# A minibinder for a Bacteroidaceae RHS repeat domain-containing protein

The target sequence, possibly a single domain of the protein: TNERLQSYEFALDAVGNVTAEKGFDGAVRRYLRDRGGRVVRETLPSGTEREYGYDACSRVTRVSYPTAGDPDQTYAYGLSGRLVRASRGESTVEFA

The starting binder: NIVTVTISLKPTKENFKKAKKAVKPVLALIKFTIKLLKSGAPDIKEKIRNLKKLKEILKMIIKQYPALRKKFKKEINKALKEIDKLIKKYQ

Modelled complex:
Amino acid sequence: TNERLQSYEFALDAVGNVTAEKGFDGAVRRYLRDRGGRVVRETLPSGTEREYGYDACSRVTRVSYPTAGDPDQTYAYGLSGRLVRASRGESTVEFA
Amino acid sequence: NIVTVTISLKPTKENFKKAKKAVKPVLALIKFTIKLLKSGAPDIKEKIRNLKKLKEILKMIIKQYPALRKKFKKEINKALKEIDKLIKKYQ
């Protein structure tokens, strides 16, 4: 029916970056950004929060779950820009 | 300082203008999600689910408003190709 022709909504900040979205089912996802527009916190529809850290090249170096309490995940990049290490808690994987 | 942009599937001139404003935000969210998947960030299943959702939004826009497919052709084609590659990788 016409009532099921749904809408998807975005909230945009002054520079046009998404700060929230509301899905067809009403689920809300939110994005907090630093002054450079990079996402530093994401709130999932479930209420779970993710936080993101970045290096100077804007590559993701950390993902954390402050409300869920999961161990931080960290990432290191080599001189070529390729991922060379990923860690979670005491577990580390290194890449050639 | 919030501006709300709405995607409606009724094909009106007003809804075309709203959908046009949404294309770049949708593409930016796709790029962000792909960036997270390529970095090895966790919750792969949730990210793939979100990526599939964003793909369906983009496909609804271009199906309903073919002029937007033409206007953003290169960006849309690149995004869809990479989405399909990642979805296949994590099946």

All structures and binding effects described here are computed, and none has been measured.

## Helix 1 and the target's arginines

If T4S, P25Y and L36Y are made together, binding is likely to be far poorer than for the parent, here the starting design. In the parent, Thr4 only grazes the target, Pro25 rests on target Leu12, and Leu36 lies against target Tyr52. The candidate cannot be placed reliably on the target. The tyrosines may be too bulky, but no single mutation can be blamed.

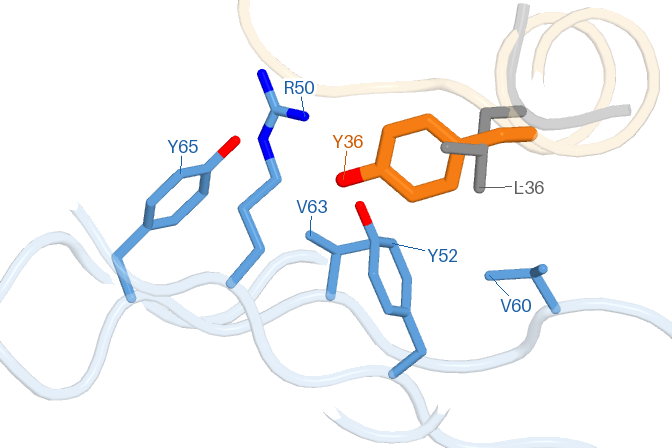
L36Y overlaid on the parent's pose near target Tyr52, Val60 and Val63, with the old side chain gray, the new one orange and target residues blue. Only one of the repeated predictions is pictured each time, with dashes for its possible hydrogen bonds; a bond that most other predictions lack is treated as absent in the text.

If E46Q is tested, it should come out behind the parent. The binder's Glu46, on helix 2, forms salt bridges with target Arg29 and Arg50 and leans on Leu44. Glutamine is nearly the same shape but neutral, and manages only a hydrogen bond to Arg50, so the charge is probably what matters.

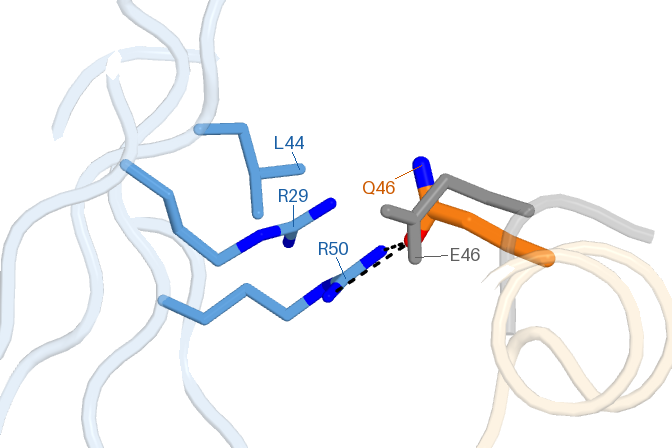
E46Q with target Arg29, Leu44 and Arg50.

After P25R, the binder is predicted to hold on far more loosely than the parent does. The contact between binder Pro25 and target Leu12 is nonpolar, and with arginine there no dependable complex emerges. A long, charged side chain is presumably hard to accommodate on this hydrophobic patch.

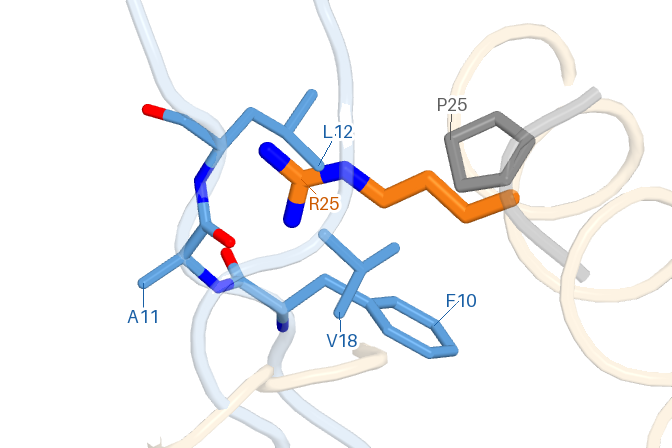
P25R overlaid on the parent's pose, near target Phe10, Leu12 and Val18.

With K35N, binding is likely to be comparable to the parent's. Lys35, on the binder's helix 1, hydrogen-bonds to the backbone of target Ser58, while the shorter asparagine finds no lasting partner. That bond seems dispensable, and we keep the parent.

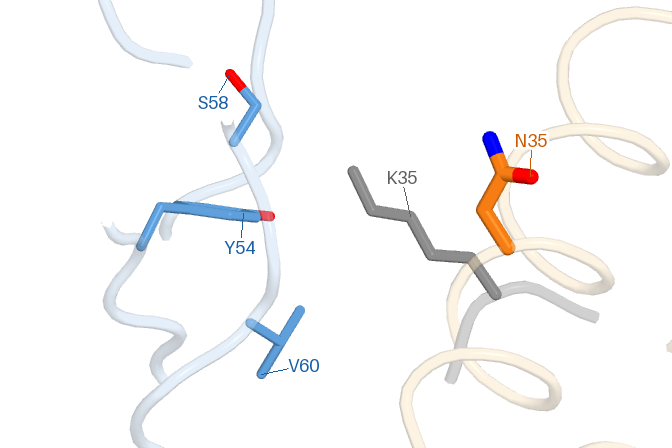
K35N with target Tyr54, Ser58 and Val60.

A candidate with S8E and E46N should come out behind the parent. Binder position 8 only skims the target with either side chain. Asn46 gives up the salt bridges to target Arg29 and Arg50, and binder Lys53 also loses its pairing with target Glu21. Given E46Q, the missing acid is the likelier cause.

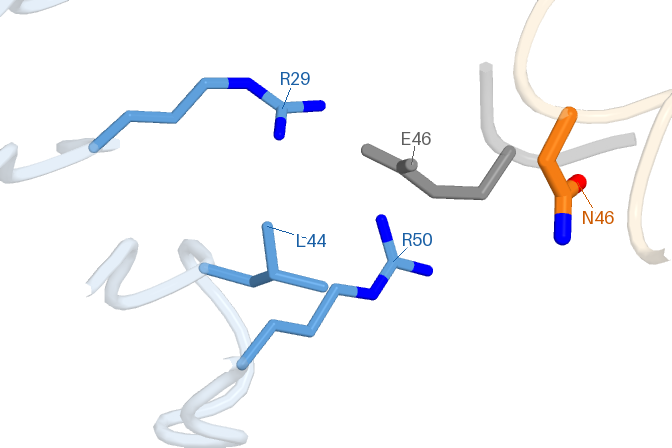
E46N with target Arg29, Leu44 and Arg50.

After E46K and K53F, the binder is expected to grip far more loosely than the parent. In the parent, Lys53 pairs with target Glu21 and hydrogen-bonds to target Tyr8, which a phenylalanine side chain cannot do. Lys46, meanwhile, would face the target's arginines with a like charge. No trustworthy pose is found, and either mutation could be responsible.

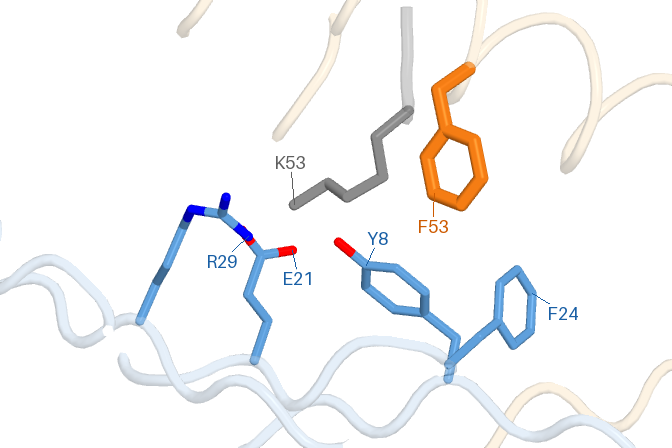
K53F with target Tyr8, Glu21, Phe24 and Arg29.

If F32K is made, binding is likely to be much poorer. The binder's Phe32 nestles against target Val39 and Tyr52, and with lysine in its place the model no longer settles on a complex. I read this as a hydrophobic anchor that a flexible, charged side chain cannot replace.

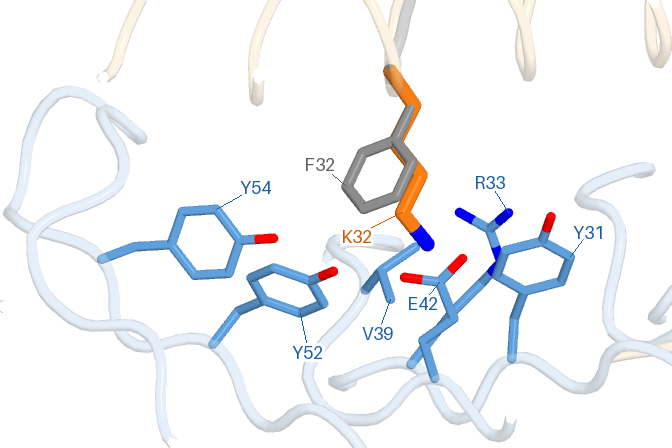
F32K overlaid on the parent's pose, near target Tyr31, Val39 and Tyr52.

Tested together, A22P, P42V and E46Q should come out far behind the parent. Binder Ala22 ordinarily touches target Phe10, and binder Pro42 sits against target Val63, Tyr65 and Gln73. This candidate has no convincing docked position. E46Q alone costs less, so the other mutations probably add to the damage, perhaps because proline disturbs helix 1.

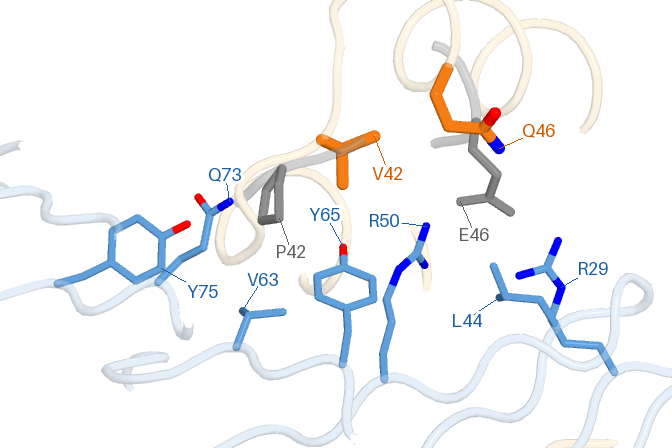
P42V and E46Q overlaid on the parent's pose, near target Arg29, Arg50, Val63, Tyr65 and Gln73.

## The paired strand and the end of helix 1

After V5I and T6P, the binder is predicted to hold on more tightly than the parent does. Its first strand slides along the target's by two residues. Binder position 5 moves its backbone pairing from target Phe10 to Tyr8, binder Val3 moves from Leu12 to Phe10, and binder Asn1 takes up Leu12.

The binder's Ile5 side chain now lies on target Phe10, while Pro6 gives up the contact threonine made with target Glu9. Proline has no backbone NH and may favor the new register, though the two mutations are not separated. This candidate becomes the parent.

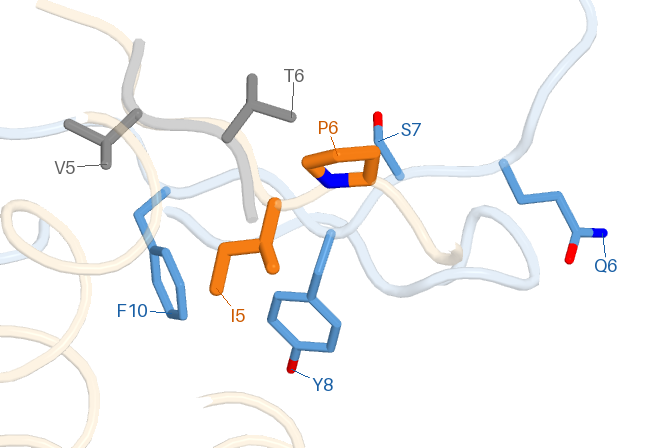
V5I and T6P near target Gln6, Ser7, Tyr8 and Phe10, with the old binder overlaid on the new pose.

If S39I is added, binding is likely to be better. At the end of the binder's helix 1, Ser39 touches only target Val60, whereas isoleucine also reaches Tyr75 and Leu83. Covering this nonpolar patch plausibly explains the gain, which comes even though binder Lys35 loses its bond to target Ser58. We carry S39I forward.

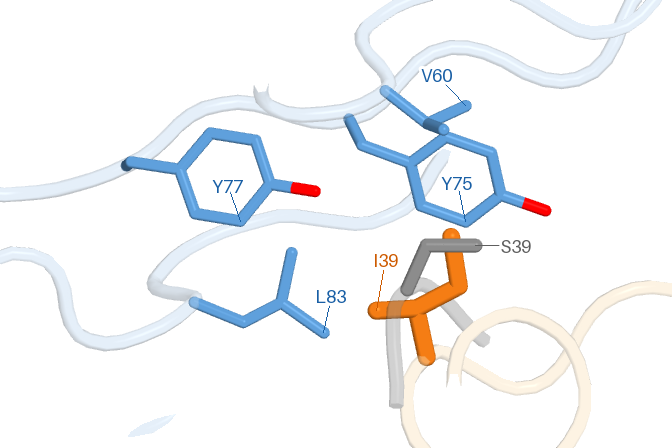
S39I with target Val60, Tyr75, Tyr77 and Leu83.

A candidate with I5G and K47E should come out behind this new parent. Binder Glu47 turns a like-charge approach to target Arg50 into a salt bridge, but sits near target Glu42. Binder Gly5 loses both the contact with target Phe10 and the backbone pairing with Tyr8. I suspect the loosened strand outweighs any electrostatic gain, though neither mutation is tested alone.

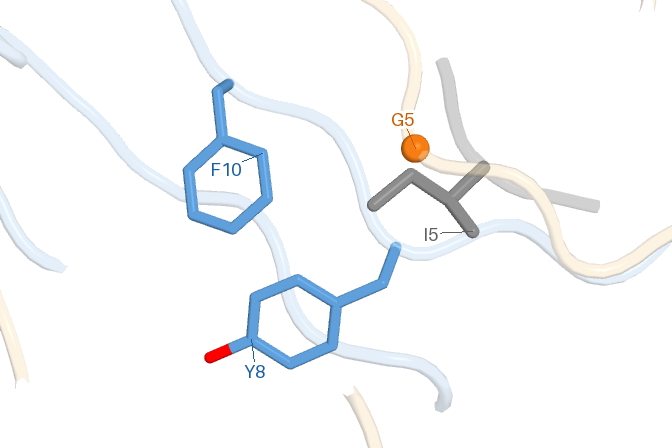
I5G with target Tyr8 and Phe10.

## Around the target's Glu21 and Arg29

After L29K and K53Y, the binder is expected to hold on far more loosely than the parent. Binder Leu29 fits among target Phe10, Val18 and Tyr31. Lysine trades that for a salt bridge with Glu21 and a hydrogen bond to Tyr31, close to the positive Arg29. Binder Tyr53 meets target Tyr8 and Phe24 but forfeits the salt bridge that Lys53 makes in this parent with target Asp25. The new contacts apparently do not repay the old ones.

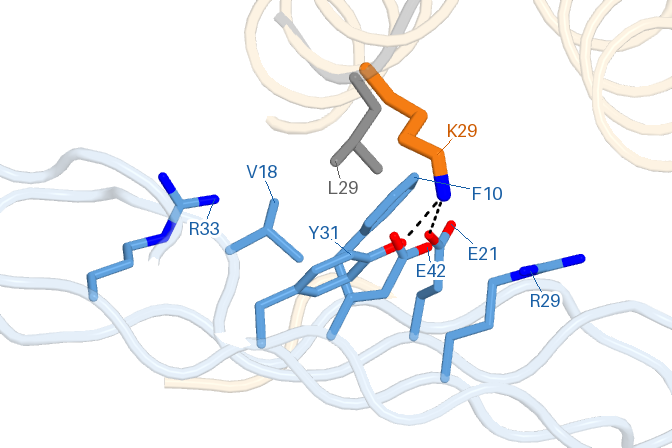
L29K with target Phe10, Val18, Glu21, Arg29 and Tyr31.

With N50E, binding is likely to be poorer. The binder's Asn50 hardly engages target Glu21 and Arg29, and glutamate does gain a salt bridge to Arg29. But the whole pose shifts, and binder Asn1 and Val3 lose their backbone bonds to target Leu12 and Phe10. The ion pair may come at the expense of the strand pairing.

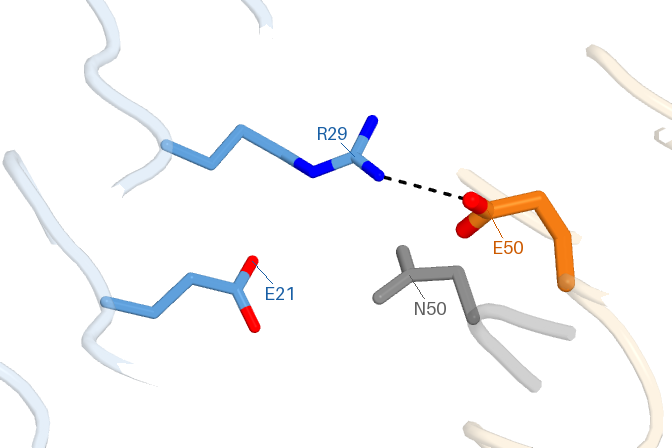
N50E with target Glu21 and Arg29.

## The aromatic patch and the binder's loops

If P25L and I57L are tested together, they should come out level with the parent. Binder Leu25 extends proline's contact with target Leu12 to Phe10 and Val18, and binder Leu57 keeps isoleucine's partners, target Tyr8 and Phe24. Binder Leu29 and Ile7 come off target Phe10 and Phe24 respectively, so the packing may simply be redistributed. The parent stays.

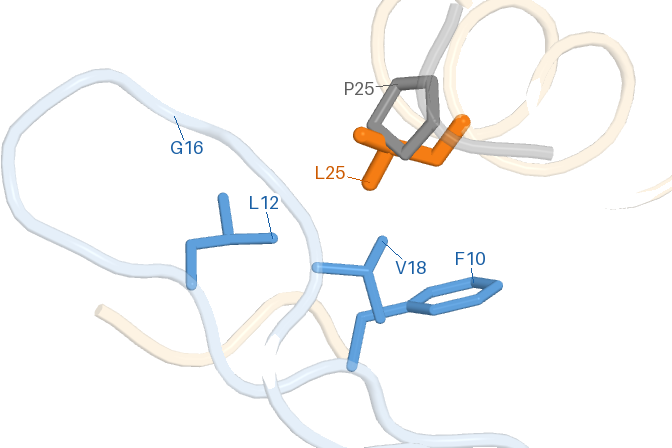
P25L with target Phe10, Leu12 and Val18.

After I57L alone, the binder is predicted to hold on about as tightly as the parent does. Leucine, on helix 2, adds target Phe10 to the contacts with Tyr8 and Phe24, with no clear benefit. These rings seem to accept either isomer, and the mutation is set aside.

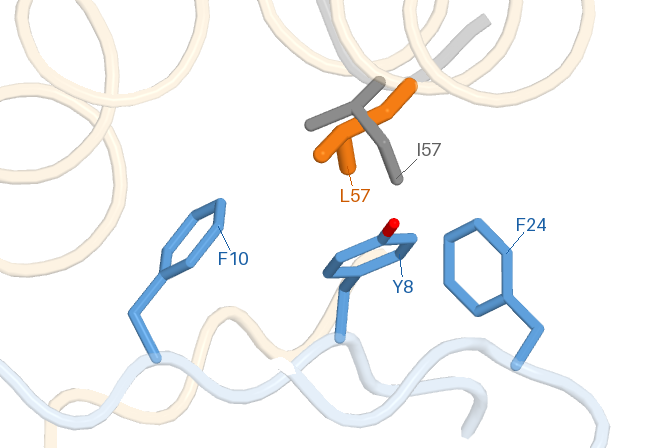
I57L with target Tyr8, Phe10 and Phe24.

If P6A is made, binding is likely to be comparable. Proline and alanine both merely brush target Ser7, and no strand pairing is lost, so proline does not seem necessary to maintain the new register. The binder's Asp43 loses its salt bridge to target Arg50 at no evident cost. We keep Pro6.

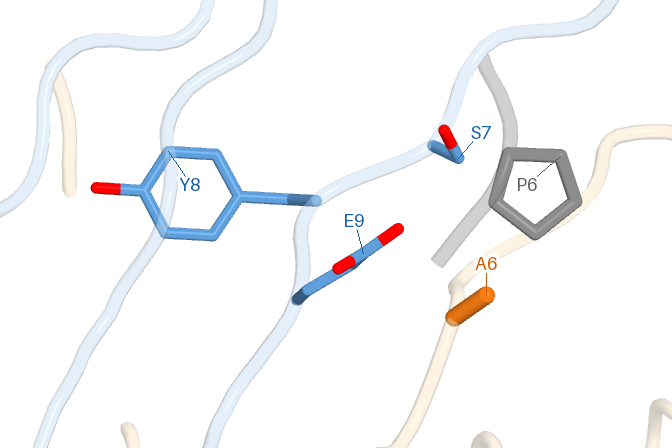
P6A near target Ser7, Tyr8 and Glu9, with the old binder overlaid on the new pose.

A candidate with P6D, L29I and E46N should come out far behind the parent. Binder Asp6 stays peripheral, and binder Ile29 retains target Val18 and Tyr31 but loses Phe10. Binder Asn46 again lacks the salt bridges to target Arg29 and Arg50. That loss fits the earlier pattern, although the other mutations may share the blame.

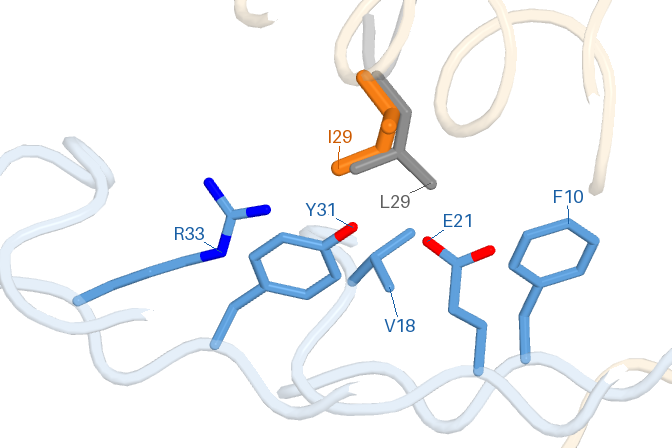
L29I with target Phe10, Val18 and Tyr31.

After P25A, P42R and I57L, the binder is predicted to hold on more tightly than the parent does. Binder Ala25 touches target Phe10 instead of Leu12, and binder Leu57 spans target Tyr8, Phe10 and Phe24 as it did alone.

The larger change is in the loop between helices 1 and 2. Where binder Pro42 simply rested on target Tyr65 and Gln73, Arg42 adds hydrogen bonds to them involving backbone atoms, and forms a salt bridge with target Asp70, despite lying close to target Arg88. Binder Gly40 also gains a backbone bond to target Gln73. Since I57L alone is neutral, this network is an attractive explanation, but P42R is never separated from P25A. All three mutations are kept.

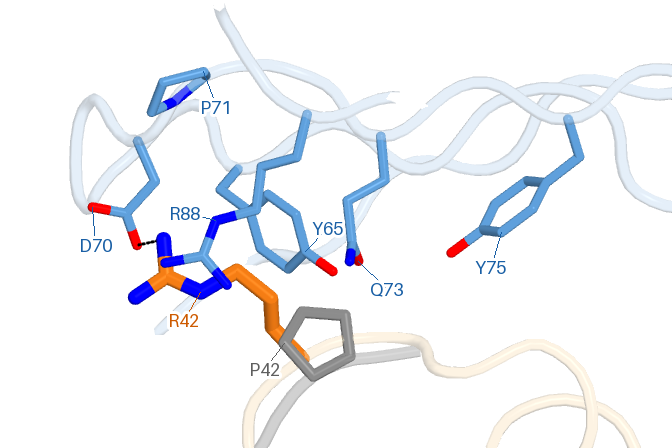
P42R with target Tyr65, Asp70, Gln73 and Arg88.

## What the target wants

The best design carries V5I, T6P, P25A, S39I, P42R and I57L. Its modelled interface is confident, and it is predicted to bind far better than the starting design.

Its sequence: NIVTIPISLKPTKENFKKAKKAVKAVLALIKFTIKLLKIGARDIKEKIRNLKKLKELLKMIIKQYPALRKKFKKEINKALKEIDKLIKKYQ

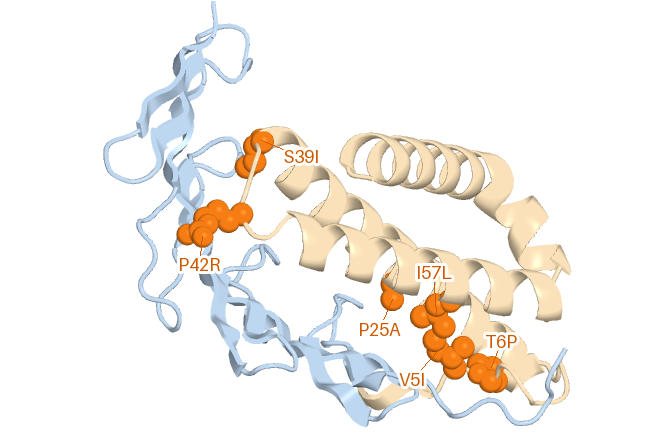
The final complex, with the target pale blue, the binder pale orange and the side chains that differ from the start as orange spheres.

The predictions favor a binder strand paired backbone to backbone with target Tyr8, Phe10 and Leu12, with a branched hydrophobic side chain such as isoleucine at binder position 5. Position 6 takes proline or alanine equally well.

Along helix 1 they favor a nonpolar face: binder Leu29 against target Val18 and Tyr31, Phe32 against Val39 and Tyr52, Leu36 against Tyr52, and Ile39 against Val60, Tyr75 and Leu83. Binder position 25 accepts proline, alanine or leucine, and position 57 on helix 2 accepts isoleucine or leucine. The binder's Lys35 appears replaceable.

Among the charges, the clearest computed preference is for binder Glu46 facing target Arg29 and Arg50, since every candidate that replaces it falls behind. Binder Arg42 near target Asp70 and Lys53 near target Glu21 are also favored, though their mutations are seen only in combinations.

The predictions argue against arginine at binder position 25, lysine at 32 and glutamate at 50. Less certainly, they disfavor glycine at 5, proline at 22, lysine at 29, tyrosine at 25 or 36, and aromatics at 53. Here, a new salt bridge does not appear worth the loss of strand pairing or hydrophobic packing.